The target was the DUF669 domain-containing protein from Bacillaceae.

Target sequence: MADIKTEVQSIRDFVAPELPGATFKLQNMPDTYKAAELVIELVGSKAGTETASSYRIDQTYQLVYFGTSKLDCLTKMQAIERLLNDKQMIPLGARYLRIGSFSLSQSFKTETTGVFAVIGMLEAEIRETRTYVAYEPINNLETDTTVFTEEDE

Starting minibinder sequence: NNPTGSVTLAQLRSMKRKRQMEFRETRRAYRRGAASEEEYRHALYRVQAMRDAVANQEEVDAANQ

Backbone model:
Amino acid sequence: MADIKTEVQSIRDFVAPELPGATFKLQNMPDTYKAAELVIELVGSKAGTETASSYRIDQTYQLVYFGTSKLDCLTKMQAIERLLNDKQMIPLGARYLRIGSFSLSQSFKTETTGVFAVIGMLEAEIRETRTYVAYEPINNLETDTTVFTEEDE
Amino acid sequence: NNPTGSVTLAQLRSMKRKRQMEFRETRRAYRRGAASEEEYRHALYRVQAMRDAVANQEEVDAANQ
């Protein structure tokens, strides 16, 4: 099962090297905008059947970078765009966020004087194994454990 | 078309509408005491960011006519 907190933390950890000195907010938009801040939020989720034993979760994340100028915002978010296109996958514990696309808005002026932003939309996929309660007979298991050769005695 | 590229005005407007609906739901919950002040502020700023993005994209599109 996907865990939103783990997902946005993994995205932060993956992109953080491209944003040295930046502050990160995860699923938490601050009261005021500050330059050098990236806000990462899950904004949409859709599950679909992949196979009888697995399903796909299609996730949409919004990444908003706040910077000191339109160019600052674009430069920072284009570095993230390059990283995501280069790697295609973000580690998520034993699984991956499989990147489908990453799109950037135009940079724009915010309500806060001197603070600009760019919105990035990350489409990614997680494949989950269906929880299946399969019970094998204990008799089969015990029979298997008693097999040995006489030479070993 | 190209799956990696610019966010369109239609996409920004769609997200703005989604954030507006979420905000209305959160505001109602906040007024009832079922949502925190932080949750209320969070929802409000999500809408504000989308309003700014839409307004900017509309200006860009008009300039490119």
């Amino acid at each position: 099962m996907a865990d939103i907190k783990t997902e946005v933390q993994s995205i932060r950890d993956f992109v953080a090297p491209e944003l040295p000195g930046a502050t990160f907010k995860l699923q938490n938009m601050p009261d005021t905008y500050k330059a050098a801040e990236l806000v990462i939020e899950l904004v949409g989720s859709k599950a679909g059947t992949e196979t009888a034993s697995s399903y796909r979760i299609d996730q949409t994340y919004q990444l908003v970078y706040f910077g000191t100028s339109k160019l600052d915002c674009l430069t920072k978010m284009q570095a993230i765009e390059r990283l995501l296109n280069d790697k295609q996958m973000i580690p998520l514990g034993a699984r991956y966020l499989r990147i489908g696309s990453f799109s950037l808005s135009q940079s724009f002026k915010t309500e806060t004087t001197g603070v600009f932003a760019v919105i990035g939309m990350l489409e990614a996929e997680i494949r989950e194994t269906r929880t299946y309660v399969a019970y094998e007979p204990i008799n089969n298991l015990e029979t298997d454990t008693t097999v040995f050769t006489e030479e070993d005695e | 078309n190209n799956p990696t590229g610019s966010v369109t005005l239609a996409q920004l407007r769609s997200m703005k509408r989604k954030r507006q609906m979420e905000f209305r739901e959160t505001r109602r919950a906040y007024r009832r005491g079922a949502a925190s002040e932080e949750e209320y502020r969070h929802a409000l700023y999500r809408v504000q960011a989308m309003r700014d993005a839409v307004a900017n994209q509309e200006e860009v599109d008009a300039a490119n006519q």

All structures and binding outcomes here were computed predictions, not measurements.

## Design 1

Val7Ser + Ala53Trp was predicted to diminish binding relative to the starting design. The binder's loop residue Val7 had rested against target Ser103, Leu104 and Ser105, and Ala53, in helix 2, against target Phe108. The variant had no reliable pose, but serine may have given up nonpolar contact while tryptophan crowded Phe108.

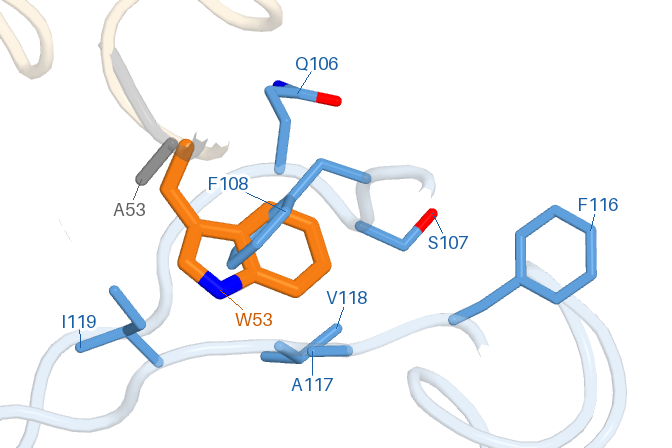
Ala53Trp laid onto the earlier pose near target Phe108 and Ile119, with the old side chain gray, the new one orange and target residues blue. The close-ups each come from a single predicted structure, whose polar contacts are dashed; only those that persist from model to model count as bonds in the text.

## Design 2

Pro3Tyr + Val7His was predicted to destabilize the complex. In the binder's loop, Pro3 had only grazed the target, whereas Val7 had shared a backbone hydrogen bond with target Leu104. The new contacts were uncertain, though a larger, polar histidine could have disturbed that pairing.

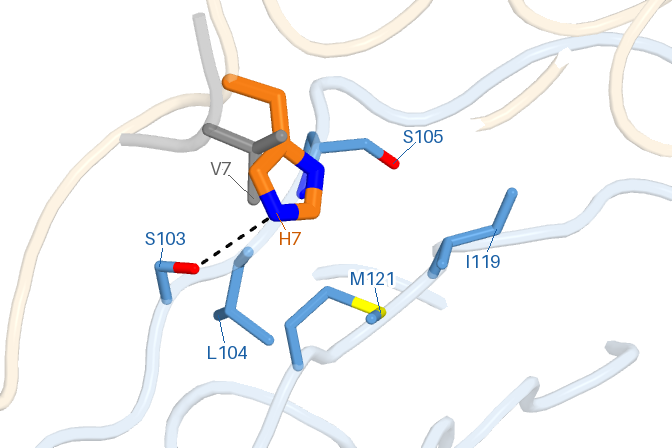
Val7His beside target Ser103, Leu104 and Ser105.

## Design 3

With Leu12Ile + Arg46Leu, predicted binding diminished. Binder Leu12, in helix 1, had scarcely reached target Ser105, but Arg46, in helix 2, had lain against target Met29 and formed a salt bridge with Glu41. No dependable pose emerged; leucine's inability to pair with that acid was one plausible cost.

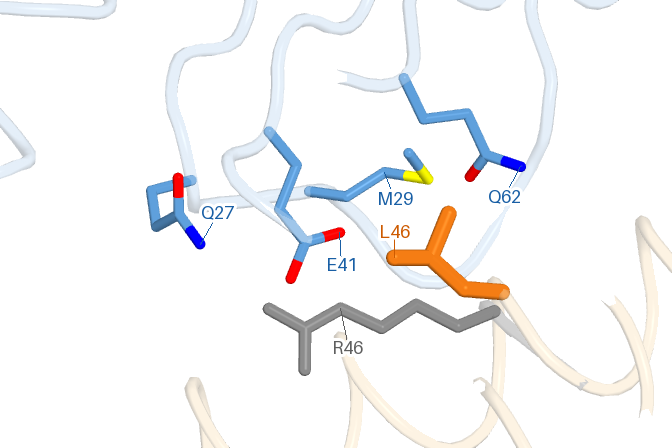
Arg46Leu near target Met29 and Glu41.

## Design 4

His42Arg + Arg46Trp left predicted binding about the same and was not kept. In helix 2, Arg42 retained histidine's contacts with target Asn28 and Met29 but lost its hydrogen bond to the Met29 backbone. Trp46 traded the salt bridge with target Glu41 for a hydrogen bond and reached Val39, Gln62 and Val64. Broader packing may have offset the polar losses.

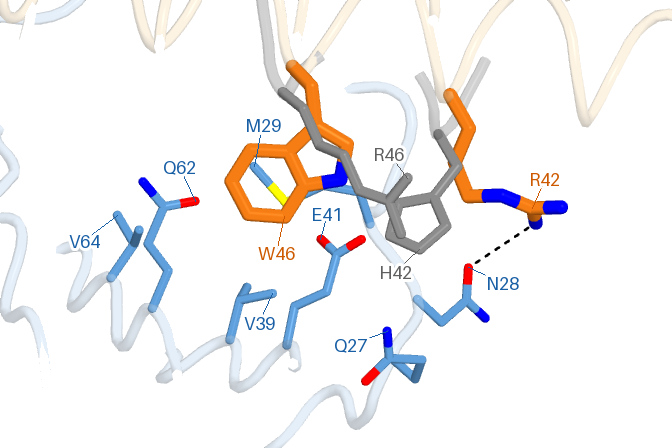
His42Arg + Arg46Trp among target Asn28, Met29, Val39 and Glu41.

## Design 5

Val7Ala + Tyr45Phe was predicted to diminish binding. Tyr45, in helix 2, had covered target Met29, Pro30, Asp31 and Tyr33. Phenylalanine removed its hydroxyl, while alanine shortened the loop side chain facing target Leu104. Either trim could have mattered, and the variant could not be placed reliably.

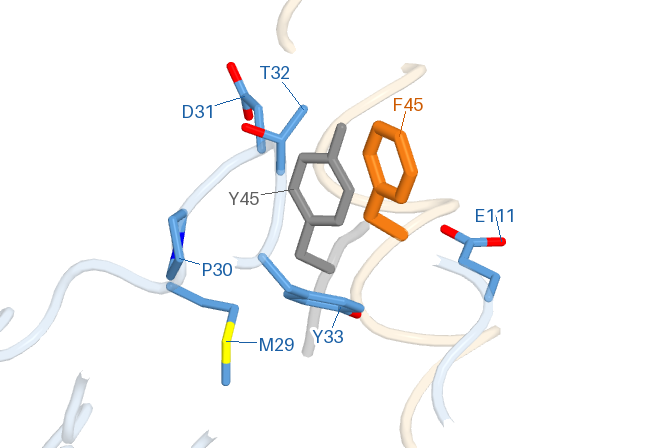
Tyr45Phe alongside target Met29, Pro30, Asp31 and Tyr33.

## Design 6

The pair Arg41Tyr + Ala53Tyr was predicted to destabilize the complex. Arg41, in helix 2, had formed a salt bridge with target Asp31, which neutral tyrosine could not reproduce. Tyr53 may also have been too bulky beside target Phe108, although the pose was unresolved.

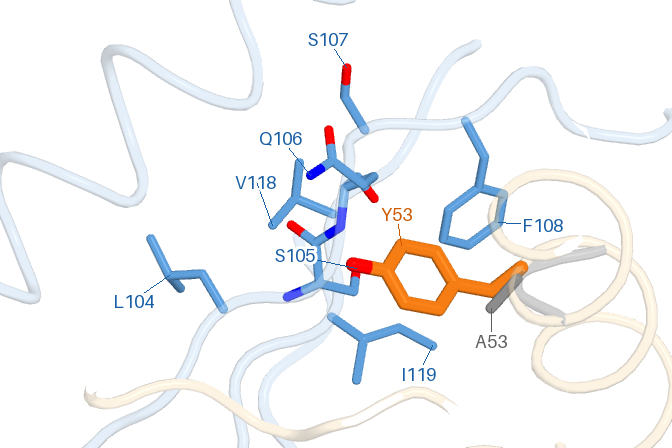
Ala53Tyr laid onto the earlier pose near target Ser107, Phe108 and Ile119.

## Design 7

His42Ser + Asn56Leu diminished predicted binding. Both original helix 2 residues had hydrogen-bonded to the target's backbone, His42 at Met29 and Asn56 at Ser107. No trustworthy model of the variant was obtained, but serine may have been too short, and leucine's side chain could not form such a bond.

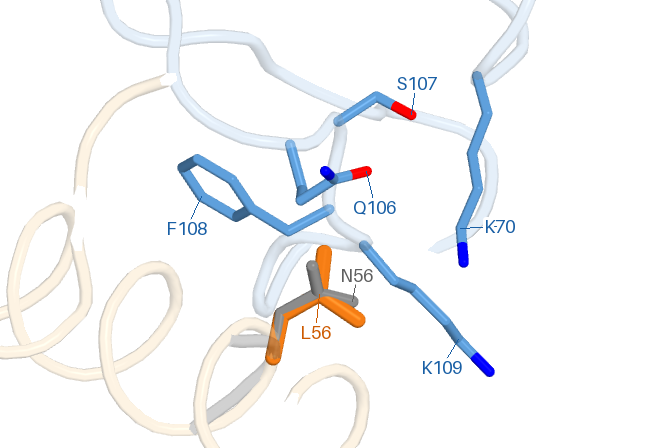
Asn56Leu laid onto the earlier pose beside target Ser107 and Phe108.

## Design 8

For Arg19Asn + Arg41Lys, the prediction was a destabilized complex. Arg19, in helix 1, had formed a salt bridge with target Glu41, hydrogen-bonded to Gln62 and touched Val43. Asparagine lacked its charge and reach, a possible cause. Whether Lys41 still paired with target Asp31 could not be determined.

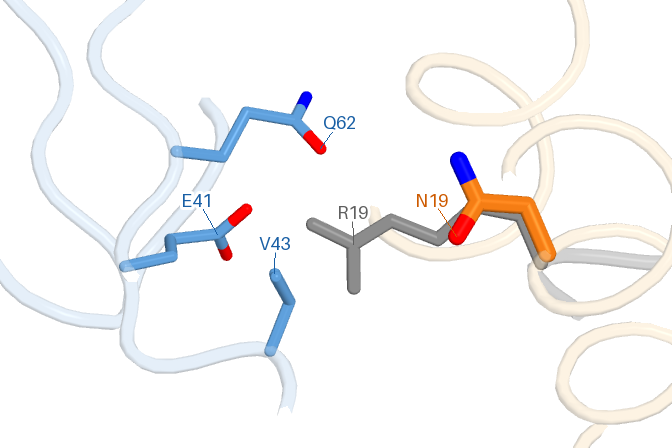
Arg19Asn facing target Glu41, Val43 and Gln62.

## Design 9

Met50Ile + Asn56Asp was predicted to diminish binding. Met50, in helix 2, had leaned on target Ile119, which a shorter, branched side chain might reach less easily. Aspartate also lacked the amide through which Asn56 had bonded to the backbone of target Ser107. Without a firm pose, both explanations remained tentative.

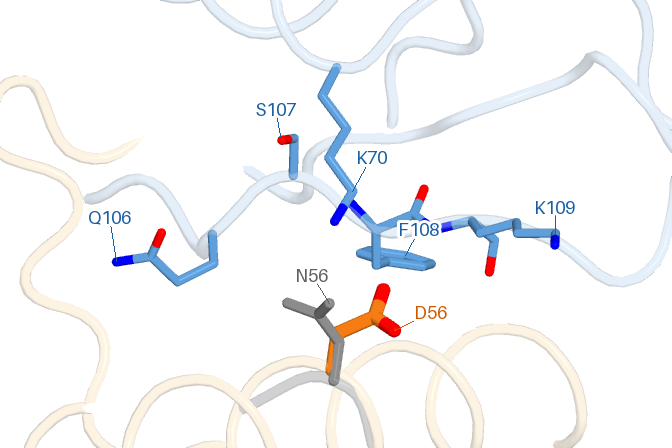
Asn56Asp laid onto the earlier pose near target Lys70, Ser107 and Phe108.

## Design 10

Together, Arg19Lys + Asp52Glu were predicted to destabilize the complex. Asp52, in helix 2, had touched target Phe108 close to the like charge of Glu111. The new arrangement was unclear, but a longer acid could have increased repulsion, and Lys19 may not have bridged target Glu41 and Gln62 as arginine had.

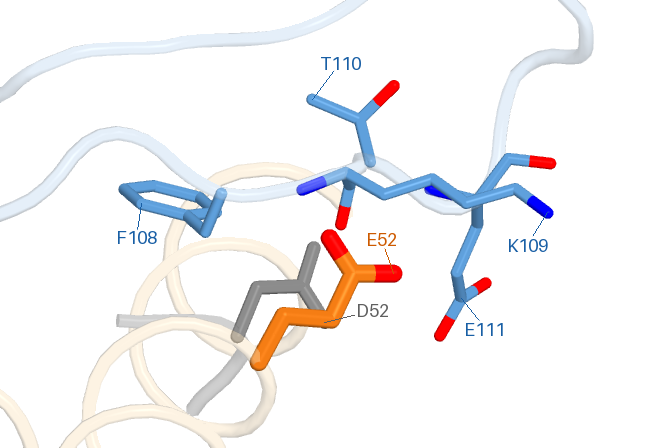
Asp52Glu near target Phe108 and Glu111.

## Design 11

Met50Val + Asp52Thr diminished predicted binding. Threonine removed the negative charge near target Glu111, yet both new residues branched close to the backbone, a shape that generally suits helices poorly. Packing against target Ile119 and Phe108 may have suffered, though no convincing pose showed it.

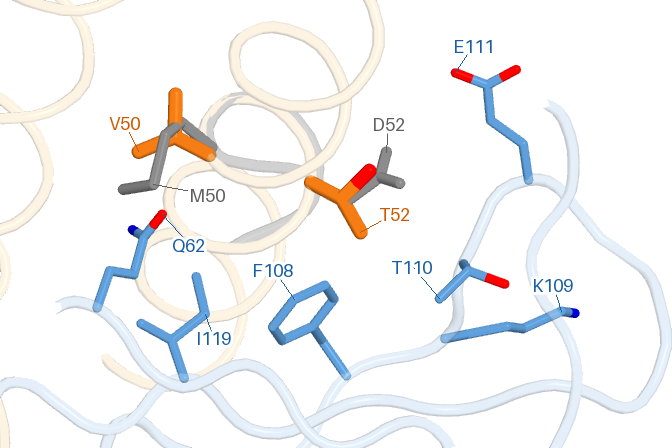
Met50Val + Asp52Thr laid onto the earlier pose by target Phe108, Glu111 and Ile119.

## Design 12

Gly5Asp + Arg19Lys was predicted to destabilize the complex, leaving the start as the best design so far. Gly5 had brushed target Ser103 and Leu104, and aspartate may have constrained the binder's loop. Placement was again uncertain. As in design 10, losing arginine's forked tip near target Glu41 was a possible cause, never tested alone.

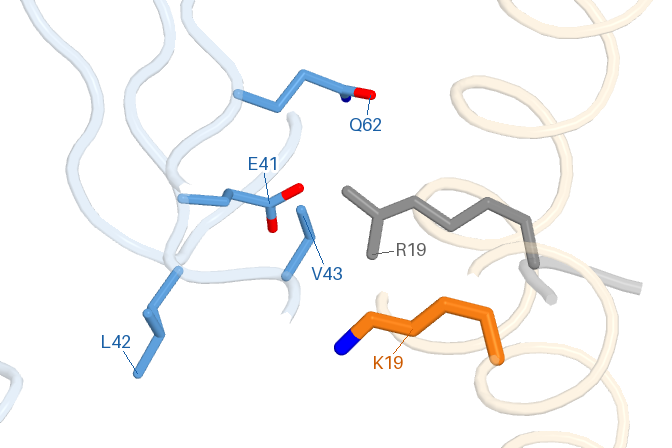
Arg19Lys beside target Glu41, Val43 and Gln62.

## Design 13

His42Gln + Gln48Lys was predicted to boost binding greatly, and both edits were carried forward. In helix 2, Gln48 had hydrogen-bonded to target Glu111, and Lys48 formed a salt bridge there instead. Gln42 gave up histidine's contacts with target Met29 and hydrogen-bonded to Asn28. Better charge matching was a plausible contributor, but the two effects were not separated.

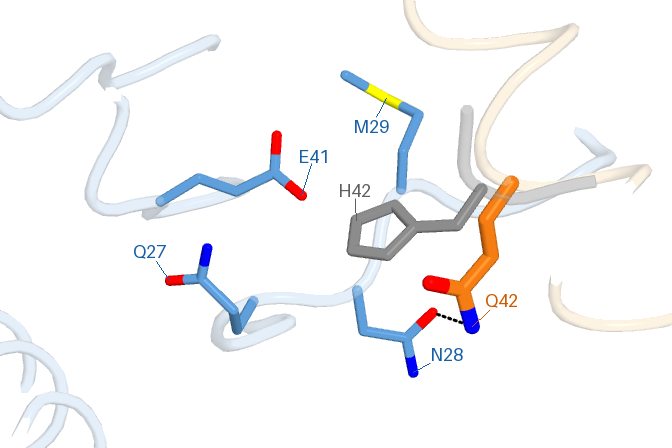
His42Gln next to target Asn28 and Met29.

## Design 14

Against the new best design so far, Tyr45Arg + Arg46Lys was predicted to destabilize the complex severely. Arg45 gained a salt bridge with target Asp31 but lost tyrosine's contacts with Tyr33, and binder Arg41 stopped packing against Asp31. Lys46 preserved the contacts with target Met29 and Glu41. The added charge pair may have been a poor exchange for aromatic packing.

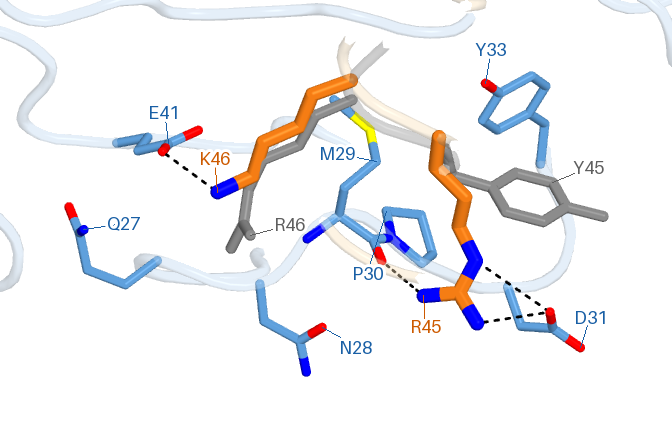
Tyr45Arg + Arg46Lys among target Met29, Asp31, Tyr33 and Glu41.

## Design 15

Gln42Arg + Arg46Trp sharply diminished predicted binding. Arg42 kept the hydrogen bond to target Asn28, while Trp46 again exchanged the salt bridge with target Glu41 for wider packing. Binder Arg41 also lost its packing against target Asp31. The same two residues had made little difference in design 4, but here faced a higher-ranked design; the contacts did not clearly explain so large a drop.

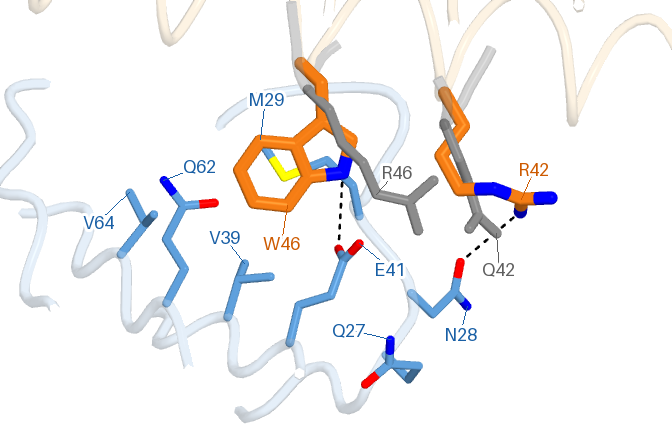
Gln42Arg + Arg46Trp near target Asn28, Met29, Glu41 and Val64.

## Design 16

Ser6Tyr + Ala53Val was predicted to destabilize the complex greatly. Loop residue Ser6 had made only glancing contact with target Ser103 and Leu104, and Ala53 had sat against Phe108. As with the other enlargements of Ala53, no reliable pose resulted. That suggested limited room, although each came with a second edit.

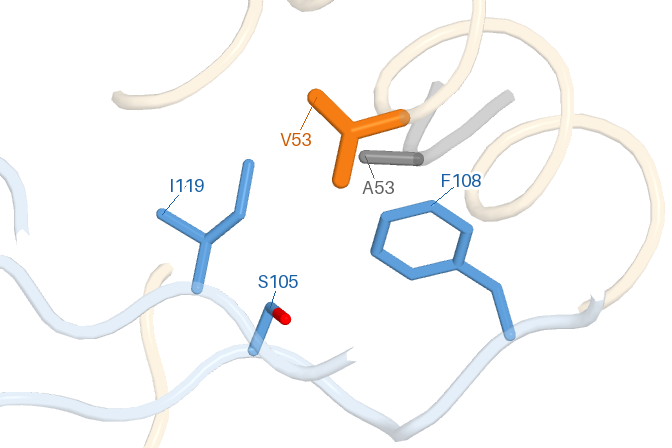
Ala53Val beside target Ser105, Phe108 and Ile119.

## Design 17

Thr4Pro + Ala49Leu was predicted to stabilize the complex greatly, and both edits joined the best design so far. Ala49, in helix 2, had hardly reached the target, whereas Leu49 nestled against its Met29, Val64, Phe66, Phe108 and Ile119. In the loop, Pro4 lost threonine's contact with target Glu81 and made no lasting replacement. Filling the hydrophobic hollow seemed the likelier explanation, though proline may have helped by stiffening the loop.

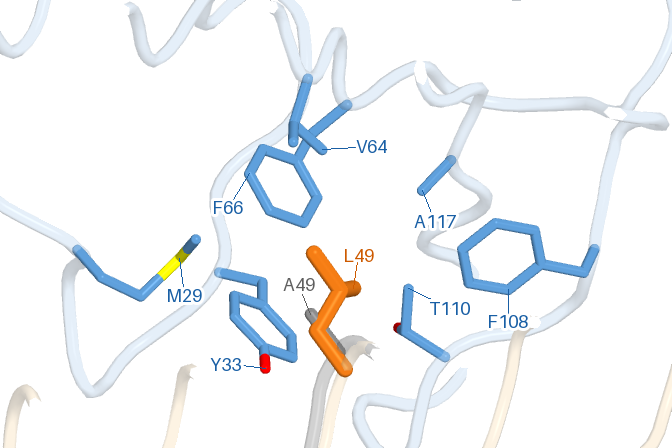
Ala49Leu among target Met29, Val64, Phe66 and Phe108.

## Design 18

With Lys18Tyr + Lys48Ser, predicted binding diminished steeply, and neither edit was kept. In helix 1, Tyr18 preserved lysine's packing against target Val43 and the hydrogen bond to its backbone. Ser48 replaced the salt bridge to target Glu111 with a hydrogen bond. As in design 13, this suggested a preference for positive charge there without isolating it.

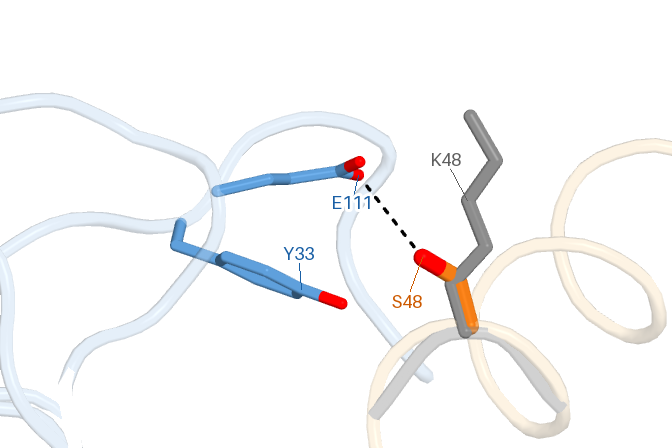
Lys48Ser near target Tyr33 and Glu111.

## Overall result

Design 17 was the best overall, carrying Thr4Pro + His42Gln + Gln48Lys + Ala49Leu. It had a confidently modelled interface and was predicted to bind far better than the start.

Final sequence: NNPPGSVTLAQLRSMKRKRQMEFRETRRAYRRGAASEEEYRQALYRVKLMRDAVANQEEVDAANQ

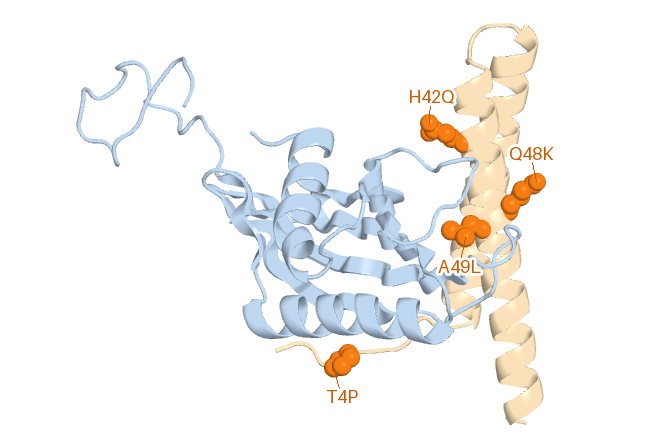
The final complex, with the target pale blue, the binder pale orange and side chains that differ from the start as orange spheres.

The predictions favored a nonpolar center on binder helix 2: leucine at 49 in the target's hydrophobic hollow, methionine at 50 against Ile119, and a small residue at 53 beside Phe108. Around it, they favored positive side chains facing target acids, with Lys48 at Glu111, Arg19 and Arg46 at Glu41, and Arg41 at Asp31. The preferred binder also had an aromatic Tyr45 against target Tyr33, amides at 42 and 56 bonding to target Asn28 and the Ser107 backbone, and a nonpolar Val7 along target Leu104.

The predictions argued against enlarging Ala53, replacing Val7 with a smaller or polar residue, shortening Met50, or removing those charges and amides. Because edits always came in pairs, each preference at a single position remained an inference.